The target is the molybdopterin synthase sulfur carrier subunit from Actinomycetes.

Target sequence: MRITLVIPQMLRSTADGAGRLRLSLEDRATLRQLLDELAISHPALERRLRDETRTLRRYVNFYVDGTECRALDGAATTLSDGAEVRIVPSVAGG

Starting nanobody, numbered sequentially rather than by an antibody scheme: QVQLQESGGGLVQPGGSLRLSCAASGTILRLYEAGWYRQAPGKERELVASIFGPDIEAYAESVEGRFTISRDNVKNTLYLQMNSLKPEDTAMYYCRDLLHDSWGQGTQVTVSS

Predicted starting complex, target first:
Amino acid sequence: MRITLVIPQMLRSTADGAGRLRLSLEDRATLRQLLDELAISHPALERRLRDETRTLRRYVNFYVDGTECRALDGAATTLSDGAEVRIVPSVAGG
Amino acid sequence: QVQLQESGGGLVQPGGSLRLSCAASGTILRLYEAGWYRQAPGKERELVASIFGPDIEAYAESVEGRFTISRDNVKNTLYLQMNSLKPEDTAMYYCRDLLHDSWGQGTQVTVSS
Repeated sequence: MRITLVIPQMLRSTADGAGRLRLSLEDRATLRQLLDELAISHPALERRLRDETRTLRRYVNFYVDGTECRALDGAATTLSDGAEVRIVPSVAGG
Repeated sequence: QVQLQESGGGLVQPGGSLRLSCAASGTILRLYEAGWYRQAPGKERELVASIFGPDIEAYAESVEGRFTISRDNVKNTLYLQMNSLKPEDTAMYYCRDLLHDSWGQGTQVTVSS
């Protein structure tokens, strides 16, 4: 299945200036599995998203088709074919 | 060891399309990690699109939805399909093998009416 990851402007230097990644993942892949792939291909970007224990950083939000992942299953959220995952640094509490 | 040869550039009107090719030769059988970069006059070289193995494509925001990177492993060739071209896409376009940090000599793309 194909997933689009949207990178916010402030993080694009960690991805050689890329604004979007298109990833081919196995069916039923989770947000965690997407980030595991990212750790191999874009390690500097992944370090801005997860800590050394591979836990999602508290100040970074991931929107899966417009829904913030902590309102779903967090890193275990299953992705659908064609899903958009948008990285948004936290601005205010929520 | 890795030799990269770009082709397919040229003069095209706004809204037009071009397909760039980068033929790789040497001991490398596949372009596993590779990309297209461009440099306009007076500007720094910037990423356009890249591939990382079989699973990941990366795109600059400015080309999103208009450009598509692809690879033919049999021909050992990297492609960039460029649609809906704009004058700001005018630049020298370079192929890069990211694994060996090797560059081609470039192919000029000019978008002008």

All structures and outcomes described here are computed, and none rests on a binding measurement.

The first variant changes binder isoleucine 56, a CDR2 residue resting against target Leu23, to leucine. In predicted binding against the starting design, the initial reference, the advantage goes to the reference by a wide margin. No reliable pose is obtained. As the two residues are isomers, side-chain shape probably matters here.

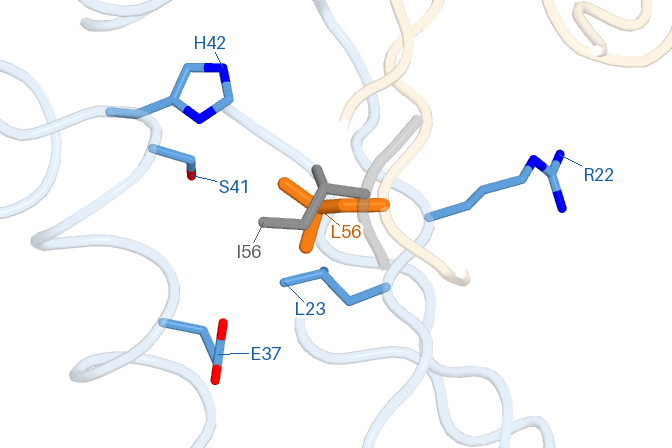
Isoleucine 56 to leucine, overlaid on the reference pose near target Leu23, with the old side chain gray, the new one orange and target residues blue. Only one of the repeated predictions is pictured each time, with dashes for its possible hydrogen bonds; the text goes by what most predictions agree on, which may be fewer bonds.

Binder alanine 58, in CDR2, grazes target Ala18, Arg20 and Leu21 and is changed to tryptophan. Benchmarked against the reference, the variant ranks far lower for predicted binding. Its position on the target is uncertain, possibly because the indole ring cannot fit where a methyl group sat.

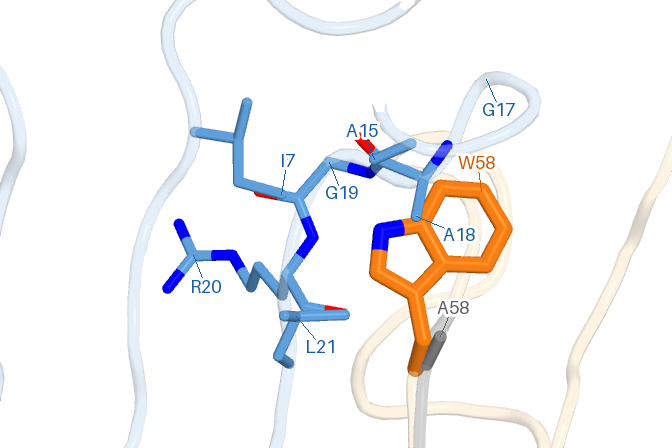
Alanine 58 to tryptophan, overlaid on the reference pose near target Ala18, Arg20 and Leu21.

Binder phenylalanine 52, a CDR2 residue lying against target Ser41 and His42, is changed to histidine. Predicted binding is improved, and this variant becomes the reference. His52 keeps both contacts, and binder Asp55 now rests against target Ser24. A smaller, more polar ring may better suit these polar neighbors.

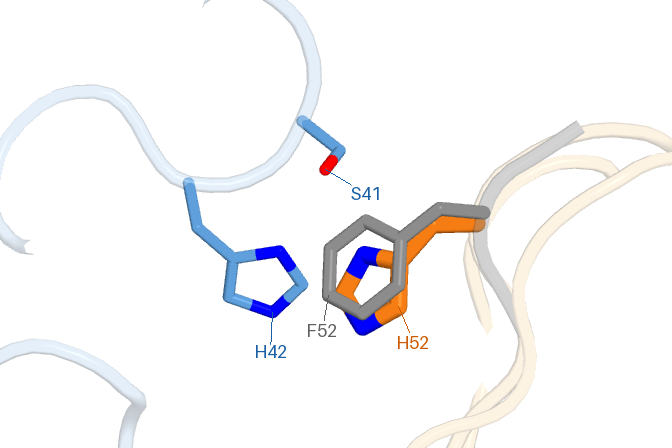
Phenylalanine 52 to histidine, with target Ser41 and His42.

Binder tyrosine 59, in CDR2, forms backbone hydrogen bonds with target Gly19 and Arg20 and leans on Arg22. Swap in leucine and the nanobody ends up a weaker predicted binder. Leu59 retains all these contacts, so they do not explain the loss, although an aromatic face may partner arginine better than an aliphatic chain does.

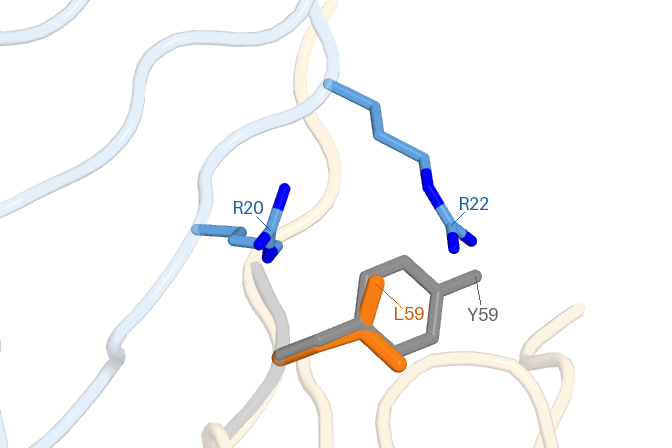
Tyrosine 59 to leucine, with target Arg20 and Arg22.

Binder isoleucine 56, adjoining target Leu23, is changed to asparagine. Relative to the reference, this greatly weakens the predicted association. The complex cannot be modelled with confidence, and a polar amide is presumably a poor partner for the target's leucine.

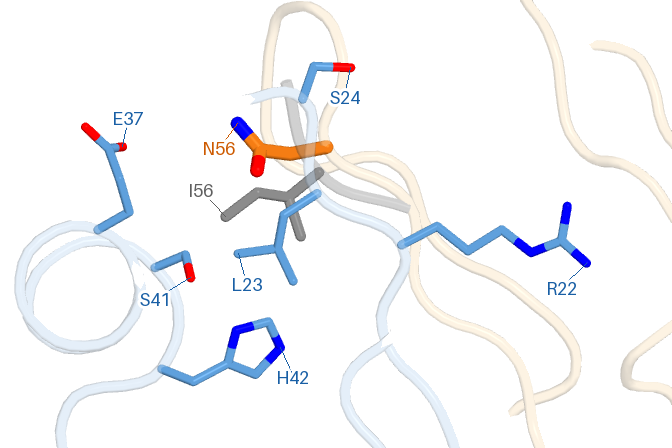
Isoleucine 56 to asparagine, overlaid on the reference pose near target Leu23, Glu37 and Ser41.

Binder alanine 58, now in light contact with target His42 as well as Ala18, Arg20 and Leu21, is changed to leucine. The predicted advantage lies heavily with the reference. As with tryptophan, no dependable pose emerges, suggesting that these light contacts reflect close quarters with little room to fill.

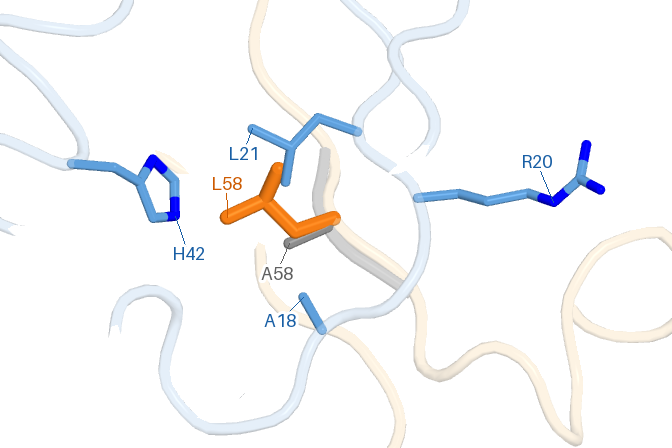
Alanine 58 to leucine, overlaid on the reference pose near target Ala18, Arg20, Leu21 and His42.

Binder tyrosine 59, which lies along target Arg22, is changed to aspartate. The variant ranks about equally for predicted binding, and tyrosine is retained. Asp59 keeps the backbone bonds and forms salt bridges with target Arg20 and Arg22. However, Arg20 loses its salt bridge to binder Glu61 and its packing with binder Glu64, so gains and losses may cancel.

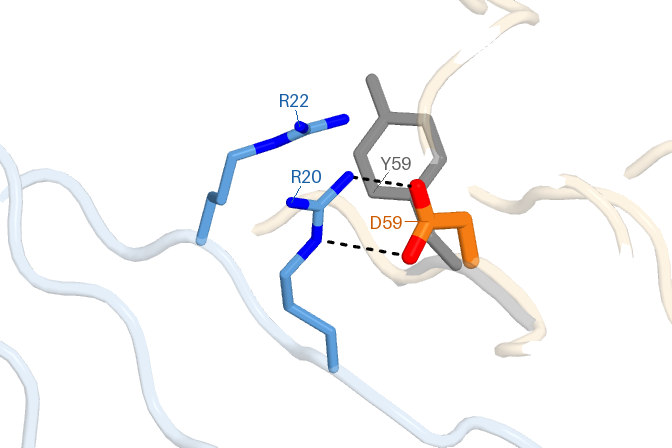
Tyrosine 59 to aspartate, with target Arg20 and Arg22.

Binder histidine 52, set against target Ser41 and His42, is changed to tyrosine. Predicted binding is severely impaired. Tyr52 contacts His42 but not Ser41, and binder Asp55 no longer packs against target Ser24. The order of histidine, then phenylalanine, then tyrosine suggests that the site favors a compact ring.

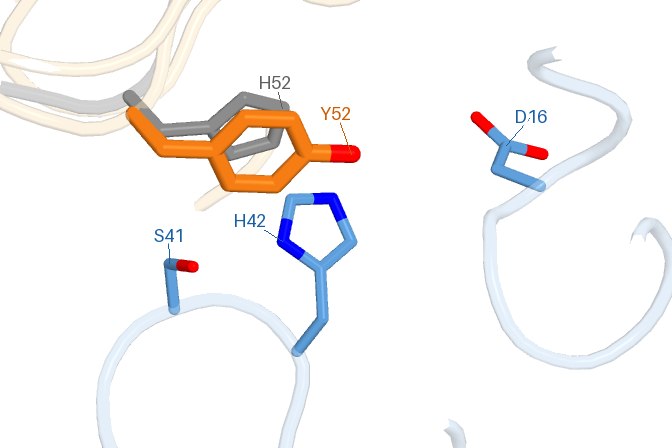
Histidine 52 to tyrosine, with target Asp16, Ser41 and His42.

At binder position 59, beside target Arg20 and Arg22, tyrosine is changed to lysine. With this swap, the nanobody ends up a much weaker predicted binder. Its placement is unreliable. Repulsion from the two arginines is a likely cause, consistent with the tolerance for aspartate.

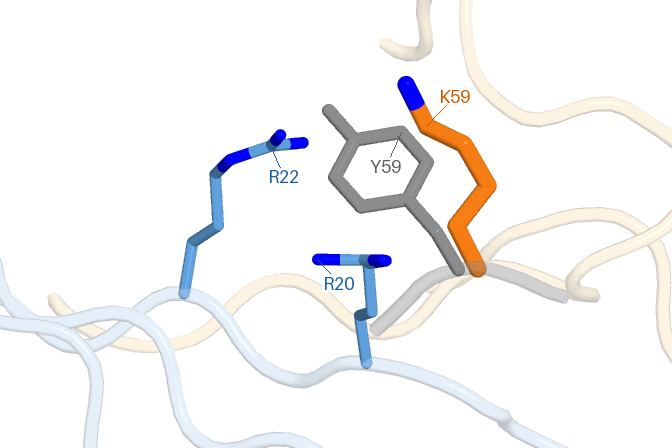
Tyrosine 59 to lysine, with target Arg20 and Arg22.

Binder isoleucine 56, in contact with target Leu23, is changed to histidine. Relative to the reference, the predicted association is greatly weakened. No well-defined complex results, and the imidazole may be both too broad and too polar for the site.

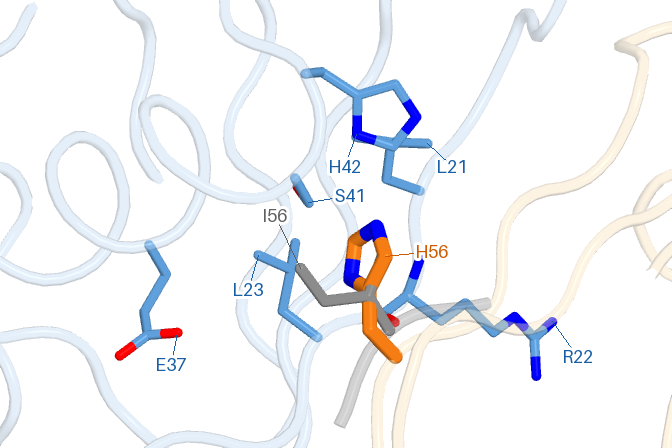
Isoleucine 56 to histidine, overlaid on the reference pose near target Leu23, Glu37 and His42.

The same binder contact with target Leu23 is altered by changing isoleucine 56 to tyrosine. In predicted binding, the reference holds a large advantage. The pose is again uncertain, and the bulky ring probably exceeds the available space.

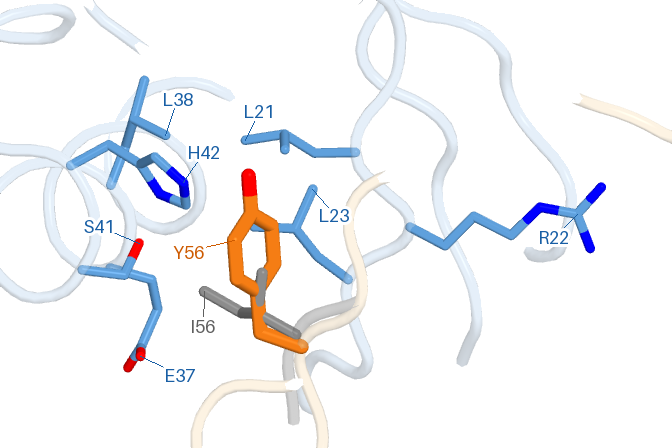
Isoleucine 56 to tyrosine, overlaid on the reference pose near target Leu23, Glu37 and Leu38.

Binder glutamate 57, in CDR2, forms a salt bridge with target Arg2 and a backbone hydrogen bond with Arg22. It is changed to glutamine. Benchmarked against the reference, the variant ranks far lower for predicted binding. It cannot be placed reliably. Because glutamine is similar in size but neutral, the charge pairing with Arg2 appears important.

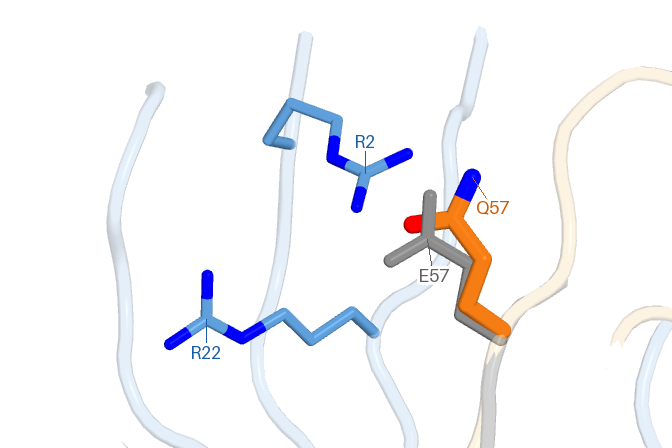
Glutamate 57 to glutamine, overlaid on the reference pose near target Arg2 and Arg22.

Binder tyrosine 59, whose backbone bonds to target Gly19 and Arg20, is changed to proline. Predicted binding is strongly impaired, and no trustworthy pose is found. Proline lacks an amide hydrogen and restricts the main chain, which would be expected to disrupt this backbone pairing.

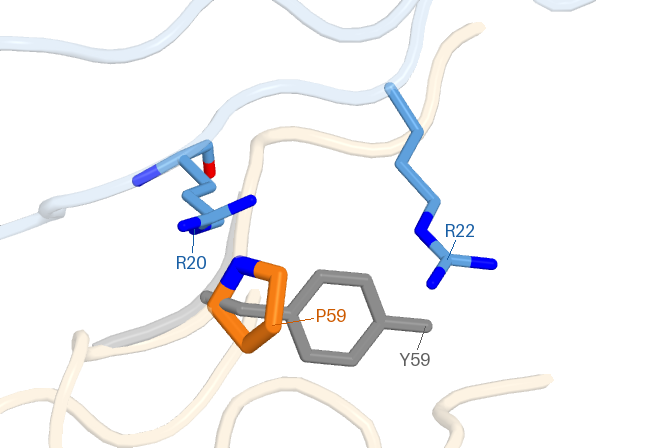
Tyrosine 59 to proline, overlaid on the reference pose near target Arg20 and Arg22.

Binder aspartate 55, in CDR2, packs against target Ser24, shares a backbone hydrogen bond with it, and lies close to the similarly charged target Glu37. Swap in tyrosine and the nanobody ends up a stronger predicted binder, which becomes the reference. Tyr55 keeps the hydrogen bond but not the packing with Ser24. Relief of repulsion from Glu37 is the likely benefit.

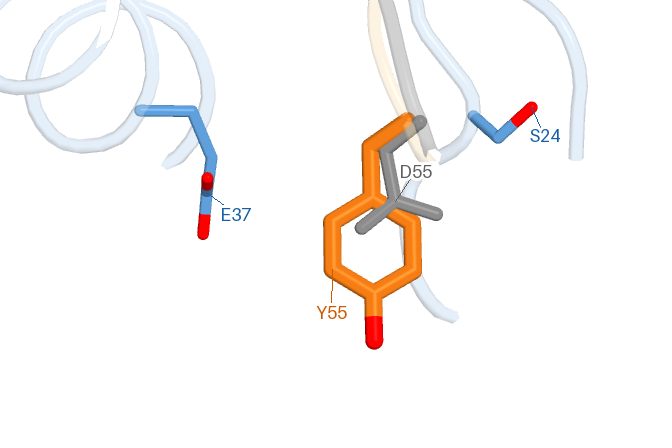
Aspartate 55 to tyrosine, with target Ser24 and Glu37.

Binder isoleucine 56, which now touches target Glu37 as well as Leu23, is changed to valine. Relative to the reference, this strengthens the predicted association, and the replacement is carried forward with His52 and Tyr55. Val56 contacts target Leu23 and Ser41, while binder Tyr55 takes over the packing against Glu37. Valine shares the β-branching of isoleucine, which the other replacements here lack, and its smaller size may let the loop settle more closely.

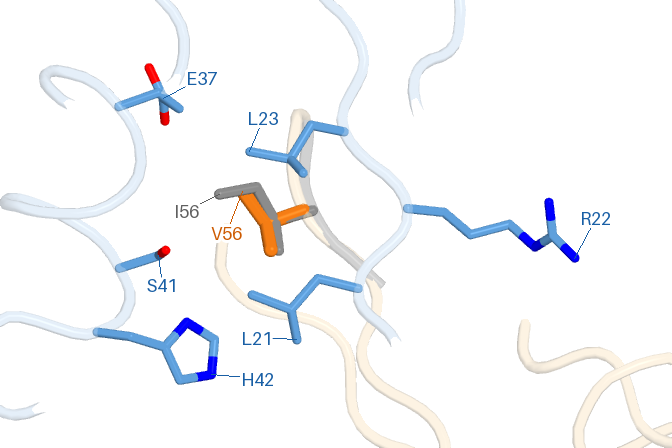
Isoleucine 56 to valine, with target Leu23, Glu37 and Ser41.

Binder tyrosine 55, backbone-bonded to target Ser24 and resting on Glu37, is changed to phenylalanine. The predicted result against the reference is roughly a tie, and tyrosine stays. Phe55 preserves both interactions, so the hydroxyl appears to contribute little.

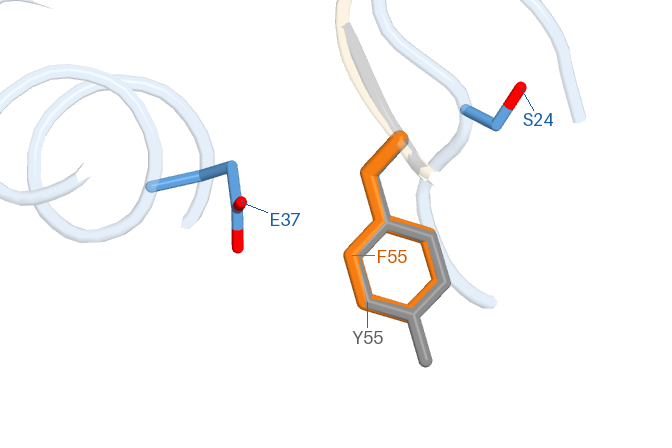
Tyrosine 55 to phenylalanine, with target Ser24 and Glu37.

Tyrosine 59 to proline is tested on the updated reference, where the binder's tyrosine still contacts target Gly19, Arg20 and Arg22. The variant ranks far lower for predicted binding. Its pose is once more unresolved, so the gains at positions 55 and 56 apparently cannot offset a disturbed backbone here.

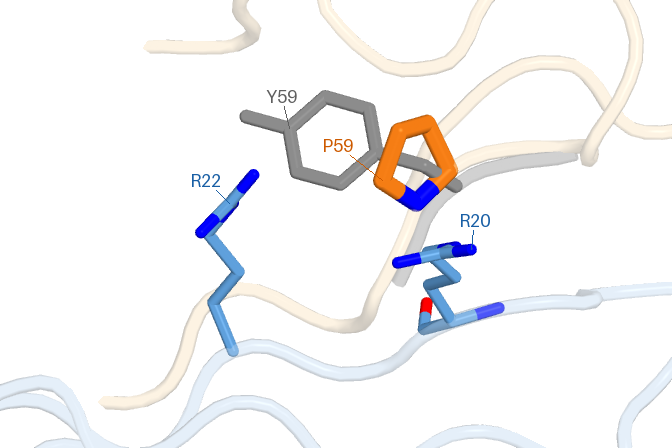
Tyrosine 59 to proline, overlaid on the updated reference pose near target Arg20 and Arg22.

Binder tyrosine 59, with its ring against target Arg22, is changed to serine. Predicted binding is impaired. Ser59 maintains the backbone bonds but loses the Arg22 contact, and binder Leu47 no longer packs against target Asp16. Serine is probably too short to replace the ring and, unlike aspartate, offers no compensating charge.

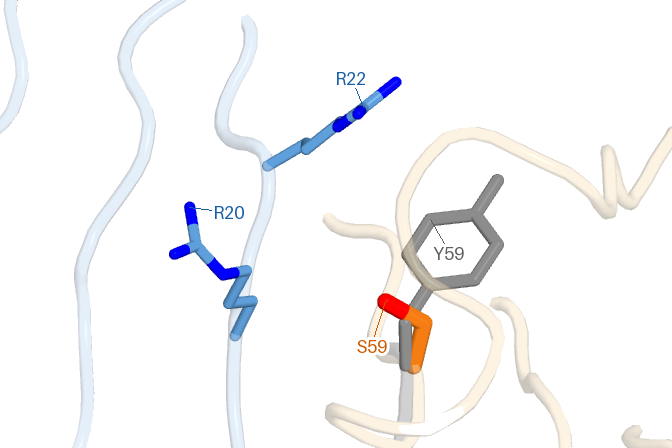
Tyrosine 59 to serine, with target Arg20 and Arg22.

The best design overall carries phenylalanine 52 to histidine, aspartate 55 to tyrosine and isoleucine 56 to valine. Its predicted binding is far better than that of the starting design, and its interface is modelled with confidence.

Final nanobody: QVQLQESGGGLVQPGGSLRLSCAASGTILRLYEAGWYRQAPGKERELVASIHGPYVEAYAESVEGRFTISRDNVKNTLYLQMNSLKPEDTAMYYCRDLLHDSWGQGTQVTVSS

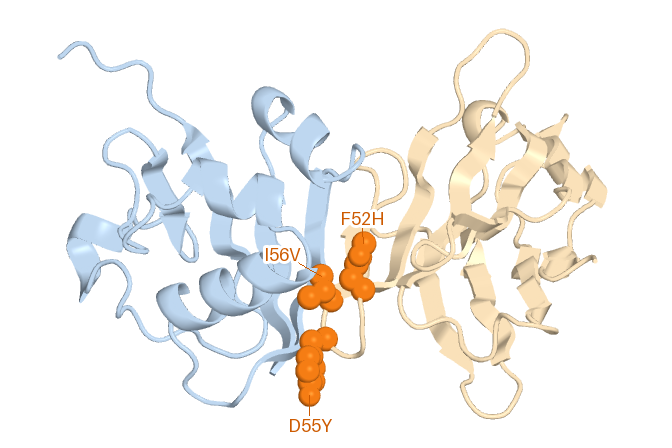
The whole final complex, with the target pale blue, the binder pale orange and side chains that differ from the start as orange spheres.

The predictions favor a binder whose CDR2 backbone pairs with the target strand from Gly19 to Ser24, through binder positions 55, 57 and 59. Along this stretch, they favor an uncharged aromatic residue at 55 beside target Glu37, a small β-branched hydrophobic residue at 56 against target Leu23, glutamate at 57 for target Arg2, and alanine at 58. Position 59 does best with tyrosine or aspartate next to target Arg20 and Arg22, and position 52 with a compact histidine ring against target His42. In the binder framework, Tyr37 and Leu47 meet target Asp16, while Glu61 and Glu64 between them form salt bridges with target Arg12, Arg20 and Arg22, although none of these four positions is varied.

The predictions disfavor tyrosine at binder position 52, a negative charge at 55, leucine or polar or aromatic residues at 56, loss of the charge at 57, and added bulk at 58. At 59, leucine and serine carry a predicted cost, and lysine and proline a much larger one.